Shaping a helical minibinder against a bacterial Aha1-like domain

This site poses a problem of mixed chemistry. Aromatic rings and flexible methionines lie among acidic and polar groups, so a binder has to cover greasy surface without burying polar atoms that lack a partner. The target is a bacterial protein containing an Activator of Hsp90 ATPase homologue 1/2-like C-terminal domain, and the binder is a 70-residue, three-helix miniprotein.

Target sequence: MTGSTSSAPFPMTSRVEAGKELILERVFRAPRELVFDAFSKAEHLSKWWAPRGWEISHCTVDFHPGGRWHYCMKCVDGSQGDFYGMESWGLGVYQEIDAPARIVYTDYFSDAEANINEALPPTRSTLTFETVEGGTKVVNRALYNSEEALKTVMDMGMLQGITETWDHLARYLESMHT

Starting binder: EEEEEEEERKELLRKAAKLLKQMENEGPNEEALEELIELMKELPKKSKGYRIFYYHFAWFIARLIDSLFQ

A model of the two together, with the target as the first chain:
């Protein structure tokens, strides 16, 4: 029975529904309130959200329906060449919050003044948090505008980057000692 | 070998950064996007250190595709 499957605990899983919805699922070994806080508070998001080689250089969160999450990811990895020092600004707008179970938000590209880049369509994400044996199950449903867009970015390796980010979140949650 | 592969990787990264900056400043451009997609598909195959990098650009590229083809 050995050799064909990993025994690693709680890896992220993913699937695509109807070609346009990316579904991510992972169990984190932490209480639901703590996991929910990690997705809802600037002090937490600023520690885990950015991809490896990048860091959050700005993060503000107004956590209520209609509120805004404005952040900057800055490349601090010199091995990424001309990307070093590059900034990428994002703006999340919350539609629904049912603490500690559910967050619905829309993610936009923005500038440093929180002006939405209207040339780029947003992505809508629905996060759910469920207490399960062993911790908290997080499900993210991300709706894309087209099957072609989702397929293209999946073919480019987007899922590998997301997996690393959620691994970072898992380590961050473990480091909090609560 | 390793030195030649590293030089090729650096060149691919430079071209990708230039195209991204161009489209960030000037908006979507079909020719630039097609070139960027080709570059970004090649980069993951040549580098272990850039997986997280591709998530960042994949998100941006998905939006560009939707902007130009929707």
């Amino acid at each position: 029975m050995t050799g064909s499957t990993s025994s690693a605990p709680f890896p992220m899983t993913s699937r695509v529904e109807a070609g346009k919805e990316l579904i991510l699922e992972r169990v984190f070994r932490a209480p639901r309130e703590l996991v929910f806080d990690a997705f809802s508070k600037a002090e937490h998001l600023s520690k885990w959200w950015a991809p490896r080689g990048w860091e959050i250089s700005h993060c503000t969160v107004d956590f209520h329906p209609g509120g805004r999450w404005h952040y900057c990811m800055k490349c601090v990895d010199g091995s990424q060449g001309d990307f070093y020092g590059m900034e990428s600004w994002g703006l999340g707008v919350y539609q629904e919050i049912d603490a500690p179970a559910r967050i619905v938000y829309t993610d936009y590209f923005s500038d440093a003044e929180a002006n939405i880049n209207e040339a780029l369509p947003p992505t809508r994400s629905t996060l759910t948090f469920e207490t399960v044996e062993g911790g908290t199950k997080v499900v993210n449903r991300a709706l894309y505008n087209s099957e072609e867009a989702l397929k293209t970015v999946m073919d480019m390796g987007m899922l590998q980057g997301i997996t690393e980010t959620w691994d970072h979140l898992a380590r961050y949650l473990e480091s909090m000692h609560t | 070998e390793e030195e030649e592969e590293e030089e090729e990787r650096k060149e691919l990264l430079r071209k990708a950064a230039k195209l991204l900056k161009q489209m960030e400043n000037e908006g979507p451009n079909e020719e630039a996007l097609e070139e960027l997609i080709e570059l970004m598909k090649e980069l993951p195959k040549k580098s272990k250190g850039y997986r997280i990098f591709y998530y960042h650009f994949a998100w941006f590229i998905a939006r560009l595709i939707d902007s130009l083809f929707q």

All structures and binding effects here come from computer modelling, not from measurement. Each round applies a few swaps to the best binder so far, which I call the reference.

At the start, binder helix 1 lies along the target loop from Ser79 to Phe83, and helix 2 meets target Thr152 and Met156. Helix 3 runs from target Gly161 past Phe109 to Ser146.

Round 1 tries F53V/F57L/I61V, which is predicted to bind more weakly. In the reference, binder Phe53, in the loop before helix 3, rests on target Phe83. Within the helix, Phe57 meets target Phe83 and Met86, and Ile61 meets target Val153 and Met156. All three side chains shrink, which may leave too little hydrophobic contact, but the model cannot place the variant reliably.

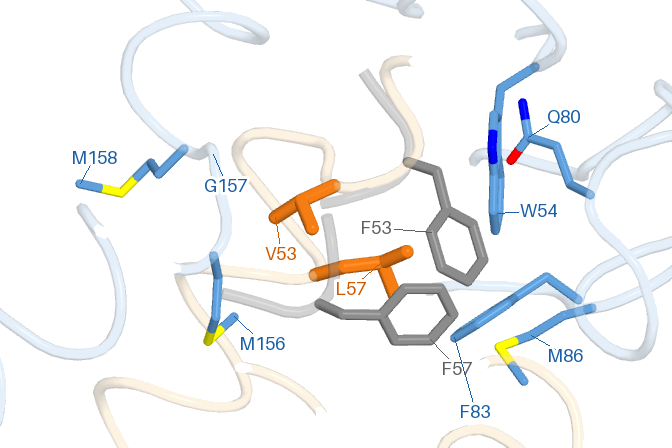
F53V and F57L near target Phe83, Met86 and Met156, with old side chains gray, new ones orange and target residues blue. Throughout, dashed lines are the polar contacts of just the one model drawn; the discussion ignores those that don't recur across predictions.

Round 2, Y55W/I61L, is predicted to diminish binding. Binder Tyr55 lies against target Gly161 and Ile162, and the swaps enlarge that ring while shifting the branch point of residue 61. With no trustworthy bound structure, I cannot tell which change is responsible.

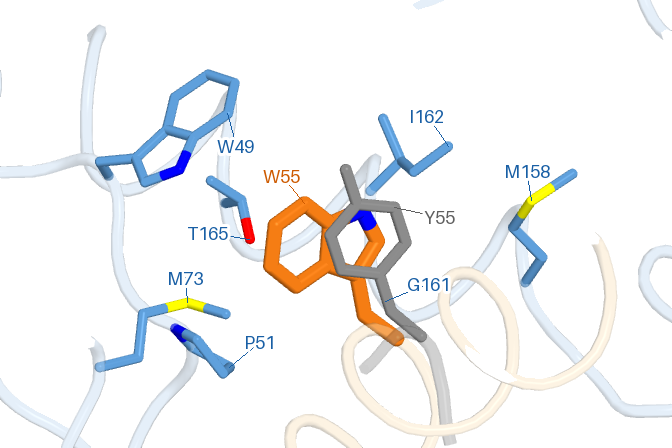
Y55W among target Trp49, Pro51, Met73 and Ile162.

With L13I/L64F/Q70N, round 3 is less likely to bind, by the model. Binder Leu13 in helix 1 contacts target Gln80 and Phe83, Leu64 in helix 3 contacts target Leu120, and the terminal Gln70 only grazes target Ser146. Changing the leucines' shape could spoil their fit, though the variant's position is too uncertain to check.

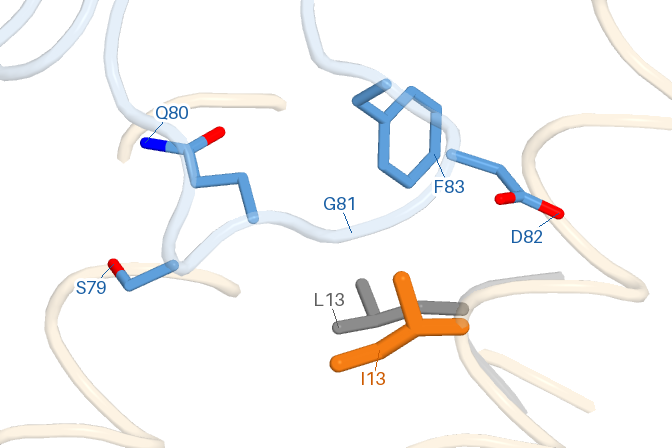
L13I beside target Gln80 and Phe83.

R14E/L64Y, in round 4, is predicted to destabilize the complex. Binder Arg14 in helix 1 lies against target Asp82, so glutamate would bring like charges together. Tyrosine also puts a large ring where a leucine meets target Leu120. Either could hurt, and again no dependable structure emerges.

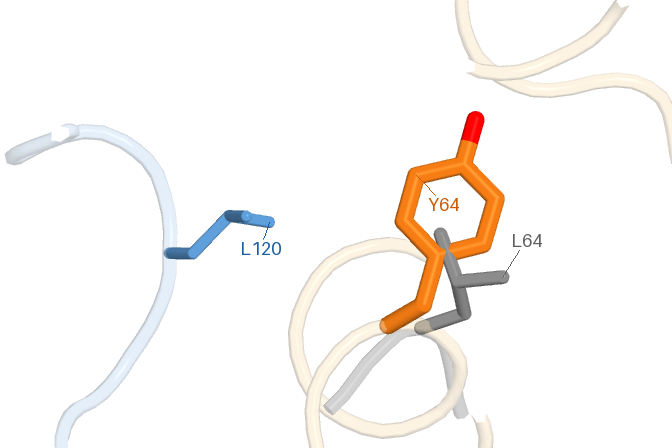
L64Y beside target Leu120.

Round 5 brings Y55W/W59I/F69N, all in helix 3, and is predicted to bind more tightly. Binder Trp55 keeps the tyrosine's contacts, reaches target Trp49, Pro51 and Met73, and hydrogen bonds to target Thr165. An indole suits such a pocket, offering a broad face and an NH donor. Binder Ile59 retains target Phe109 but gives up Asp107 and Tyr108, while Asn69 hydrogen bonds to target Glu148, where the phenylalanine had no steady partner.

Y55W also appeared in round 2, so its effect seems to depend on the accompanying swaps. All three changes enter the reference.

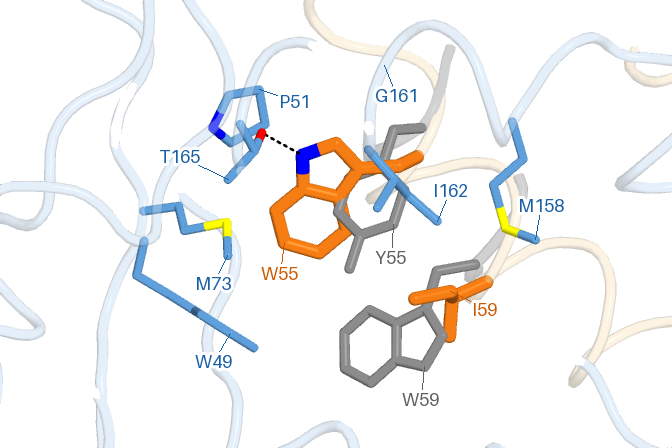
Y55W and W59I, with target Trp49, Pro51, Met73 and Thr165.

Round 6 tests R63Y/D66L, and the predicted binding is far weaker. Binder Arg63 in helix 3 forms a salt bridge with target Asp107 and hydrogen bonds to that residue's backbone and to Thr123. Binder Asp66 hydrogen bonds to target Asn145 and Ser146. Tyrosine and leucine cannot reproduce this polar network, a likely reason that the model finds no convincing placement.

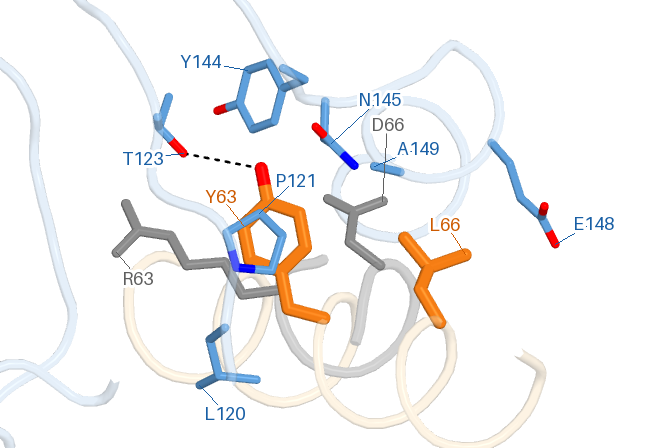
R63Y and D66L near target Pro121, Thr123 and Asn145.

In round 7, P44Y/A58L is predicted to boost binding. Binder Pro44 in helix 2 hardly reaches target Met156, whereas tyrosine covers Met156 and Gly157 and hydrogen bonds to Gln160. In helix 3, Leu58 keeps the alanine's contacts with target Val153 and Met158 and adds Met156. Both larger side chains appear to fill spare room around the methionines, and both are kept.

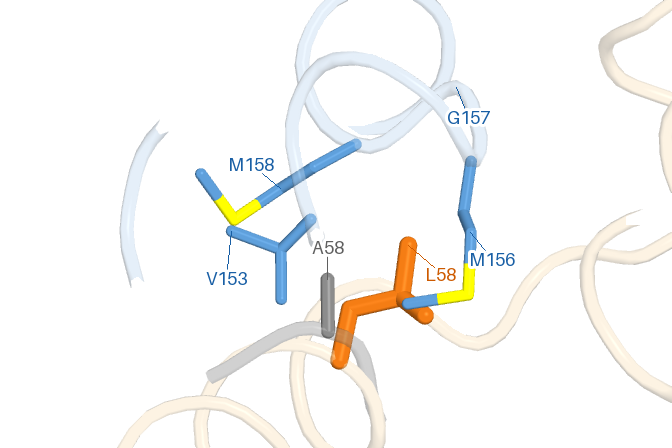
A58L against target Val153, Met156 and Met158.

Round 8, L13K/I52E, is more likely to bind, by the model, and becomes the reference. Binder Lys13 still touches target Phe83 and trades the leucine's Gln80 contact for a hydrogen bond to the backbone of target Ser79, a bond that binder Arg9 loses. Lysine plausibly suits this edge because it has a greasy stem and a polar tip. Binder loop residue Ile52 has no steady contact by now, and glutamate only brushes target Ser79, so the contacts say little about its share.

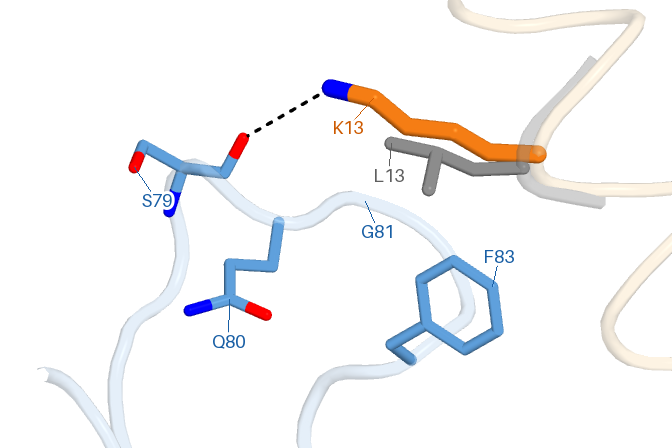
L13K beside target Ser79, Gln80 and Phe83.

For round 9 the swaps are I37V/F57L, which are predicted to stabilize the complex. Binder Val37 in helix 2 keeps target Thr152 and adds Met156. Leu57 holds on to target Trp54, Phe83 and Met86 but loses Ser88, and binder Met40 now reaches target Phe83. The smaller side chains may let the helices settle differently. The pair is carried forward, although F57L was part of a losing combination in round 1.

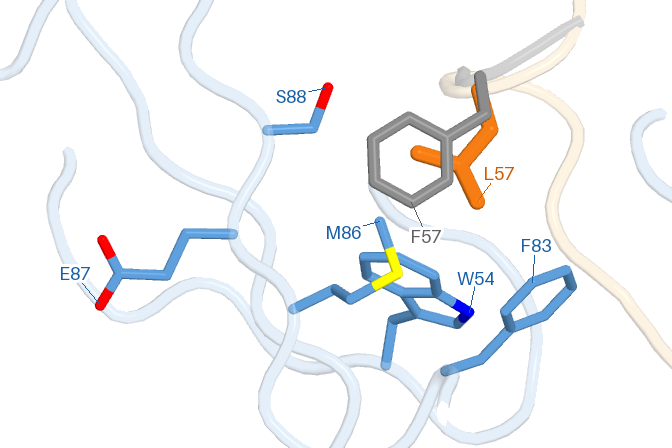
F57L among target Trp54, Phe83 and Met86.

A32I/L33V, in round 10, is predicted to diminish binding sharply. Neither helix 2 position has a steady target contact before or after. Yet binder Ala17, Pro28 and Val37 lose target Phe83, Ala119 and Met156, respectively. Beta-branched residues are relatively poor helix formers, so I suspect an indirect effect through the binder's fold.

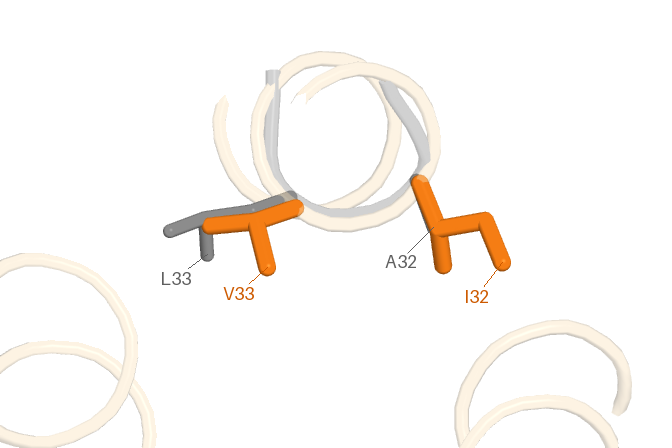
A32I and L33V, with no target residue close enough to draw.

Round 11 combines R14H/M40L/S67T and is much less likely to bind, by the model. Binder His14 hydrogen bonds to target Asp82, and Thr67 in helix 3, replacing a serine that only skims the target, bonds to the backbone of Ala119. However, binder Leu40 keeps only target Met156, where methionine also reached Phe83, and binder Phe53 loses target Gly161 and Glu164. The new hydrogen bonds apparently do not make up for the lost packing.

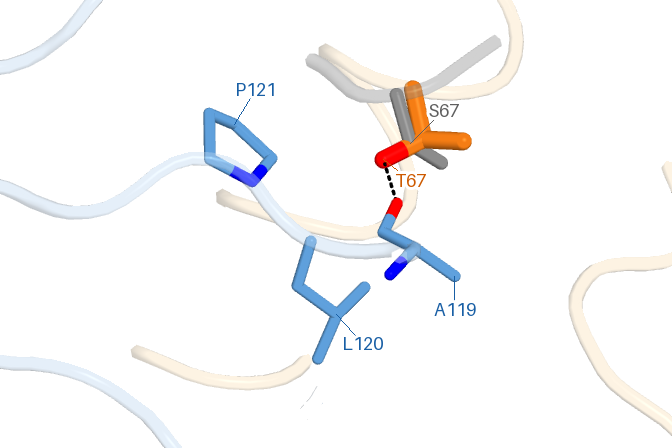
S67T beside target Ala119, Leu120 and Pro121.

Round 12 makes K18E/F53V, for a complex predicted to be less stable. Binder position 18 in helix 1 has no steady target contact with either charge. Binder Phe53 now lies across target Arg52, Gln160, Gly161 and Glu164, with a backbone hydrogen bond to target Trp54. Valine gives all that up and just grazes target Met156, making the missing ring the likelier cause.

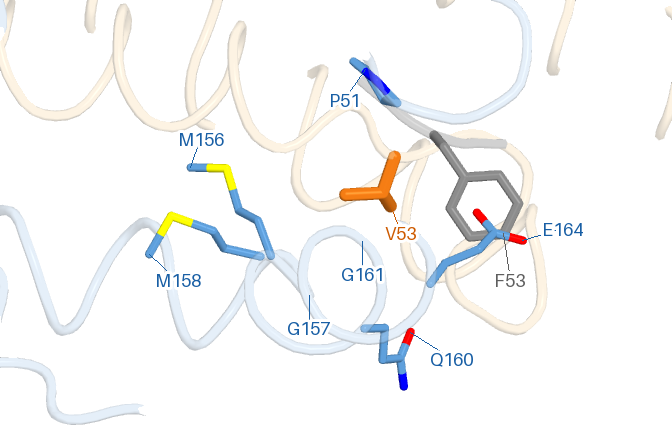
F53V near target Met156, Gln160, Gly161 and Glu164.

With L20I/F60K/S67A, round 13 is predicted to bind far more weakly. Binder Ile20 in helix 1 keeps target Met86, and Ala67 contacts target Pro121. Binder Phe60 in helix 3 spans target Phe109 and Leu120, but lysine loses Leu120 while hydrogen bonding to target Ser88 and the Trp89 backbone. Desolvating a charge beside this hydrophobic patch may cost more than those bonds return.

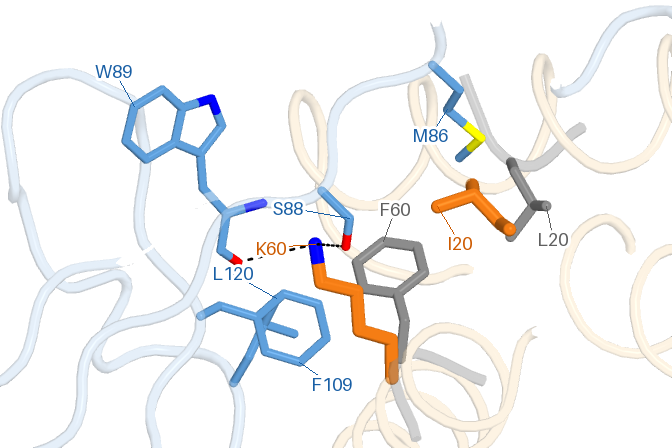
F60K and L20I near target Met86, Ser88, Phe109 and Leu120.

Round 14, R51P/Y54S/F60K, is predicted to destabilize the complex. In the binder loop, Pro51 removes a positive charge near target Arg52 and touches target Gly157 and Gln160. Binder Ser54 contacts target Pro51 and Trp54, abandoning the tyrosine's hold on Phe83, and Lys60 again misses target Leu120. Any relief from charge repulsion seems outweighed by the loss of the rings.

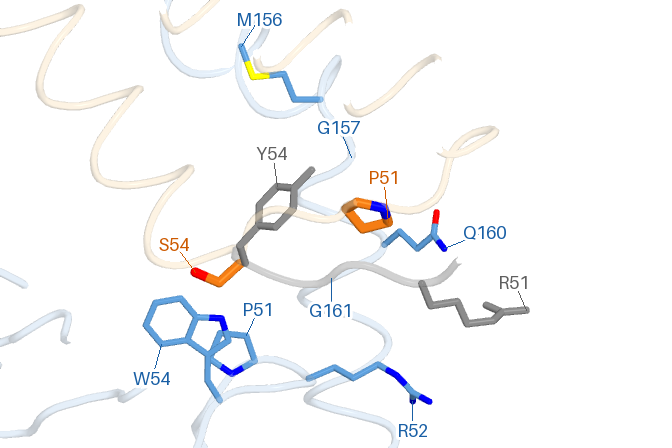
Y54S and R51P near target Pro51, Arg52, Trp54 and Gln160.

Y54S/F60K alone, in round 15, is also predicted to bind more weakly than the reference. The same contacts change at both positions, and binder Met40 and Leu43 lose target Phe83, although the retained Arg51 gains a salt bridge to target Glu164. The pair therefore loses without the proline, but their individual costs remain unresolved.

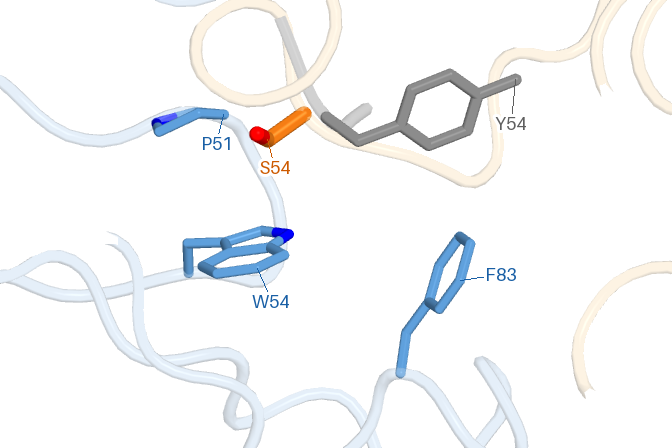
Y54S with target Pro51, Trp54 and Phe83.

In round 16, M23F/A32I is predicted to destabilize the complex greatly. Binder Phe23 in helix 1 reaches target Leu120, where methionine had no steady contact, and Ile32 stays off the interface. Meanwhile binder Val37 and Met40 both lose target Met156, and Met40 loses Phe83 too. A32I is shared with round 10, which suggests, without isolating it, that extra bulk here displaces helix 2.

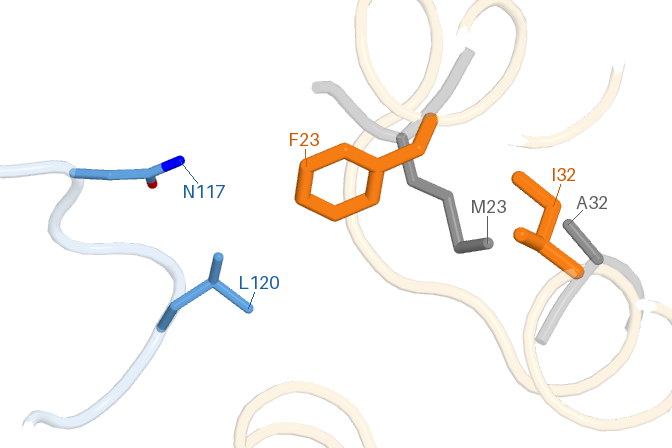
M23F and A32I, with target Asn117 and Leu120.

Round 17 tries R63Y/L64F and is far less likely to bind, by the model. Binder Asp66 stays this time, but the arginine's salt bridge to target Asp107 goes, and a ring replaces the leucine against target Leu120. As in round 6, the model cannot settle on a bound arrangement, consistent with Arg63 being an anchor.

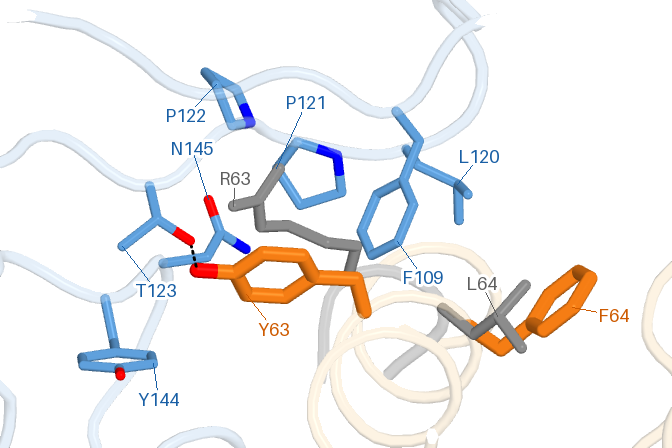
R63Y and L64F near target Phe109, Leu120, Pro121 and Thr123.

Round 18, L64A/S67T, is predicted to diminish binding heavily. Binder Ala64 scarcely reaches target Leu120, and Val37 and Met40 lose target Met156 and Phe83, respectively. Binder Thr67 again hydrogen bonds to the backbone of target Ala119 without rescuing the design. Since larger and smaller residues at 64 both appear in losing variants, leucine may be about the size that fits, though it is never changed alone.

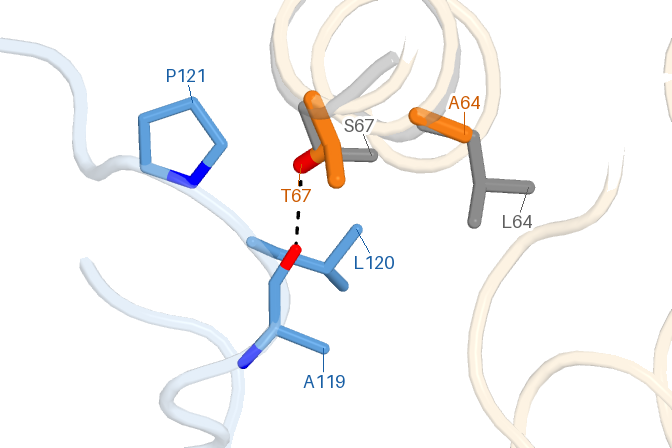
S67T and L64A beside target Ala119, Leu120 and Pro121.

The best design is the round 9 reference, carrying L13K/I37V/P44Y/I52E/Y55W/F57L/A58L/W59I/F69N. It is predicted to bind far more tightly than the start, with a confidently modelled interface.

Final binder: EEEEEEEERKELKRKAAKLLKQMENEGPNEEALEELVELMKELYKKSKGYREFYWHLLIFIARLIDSLNQ

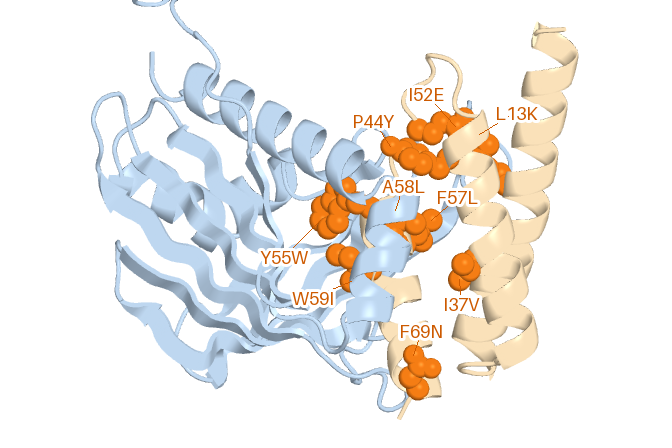
The whole final complex, with the target pale blue, the binder pale orange and the changed side chains as orange spheres.

The predictions favor a largely hydrophobic helix 3 secured by polar side chains, with the caution that every swap was judged in combination. Binder Trp55 fills the pocket between target Trp49, Met73 and Thr165, and aliphatic residues at 57, 58 and 61 cover target Phe83, Met86, Val153 and Met156. Binder Phe60 and Leu64 cover target Leu120. For polar anchors, the model prefers Arg63 facing target Asp107 and Thr123, Asp66 facing target Asn145 and Ser146, and Asn69 facing target Glu148.

Around that helix, the favored binder has rings at 44, 53 and 54, a long polar lysine at 13, and Val37 and Met40 against target Met156. The predictions argue against stripping those rings, putting a charge at 60, resizing Leu64, replacing Arg63 or crowding position 32. Above all, they give little reward for an extra hydrogen bond when packing against target Phe83, Leu120 or Met156 is lost along the way.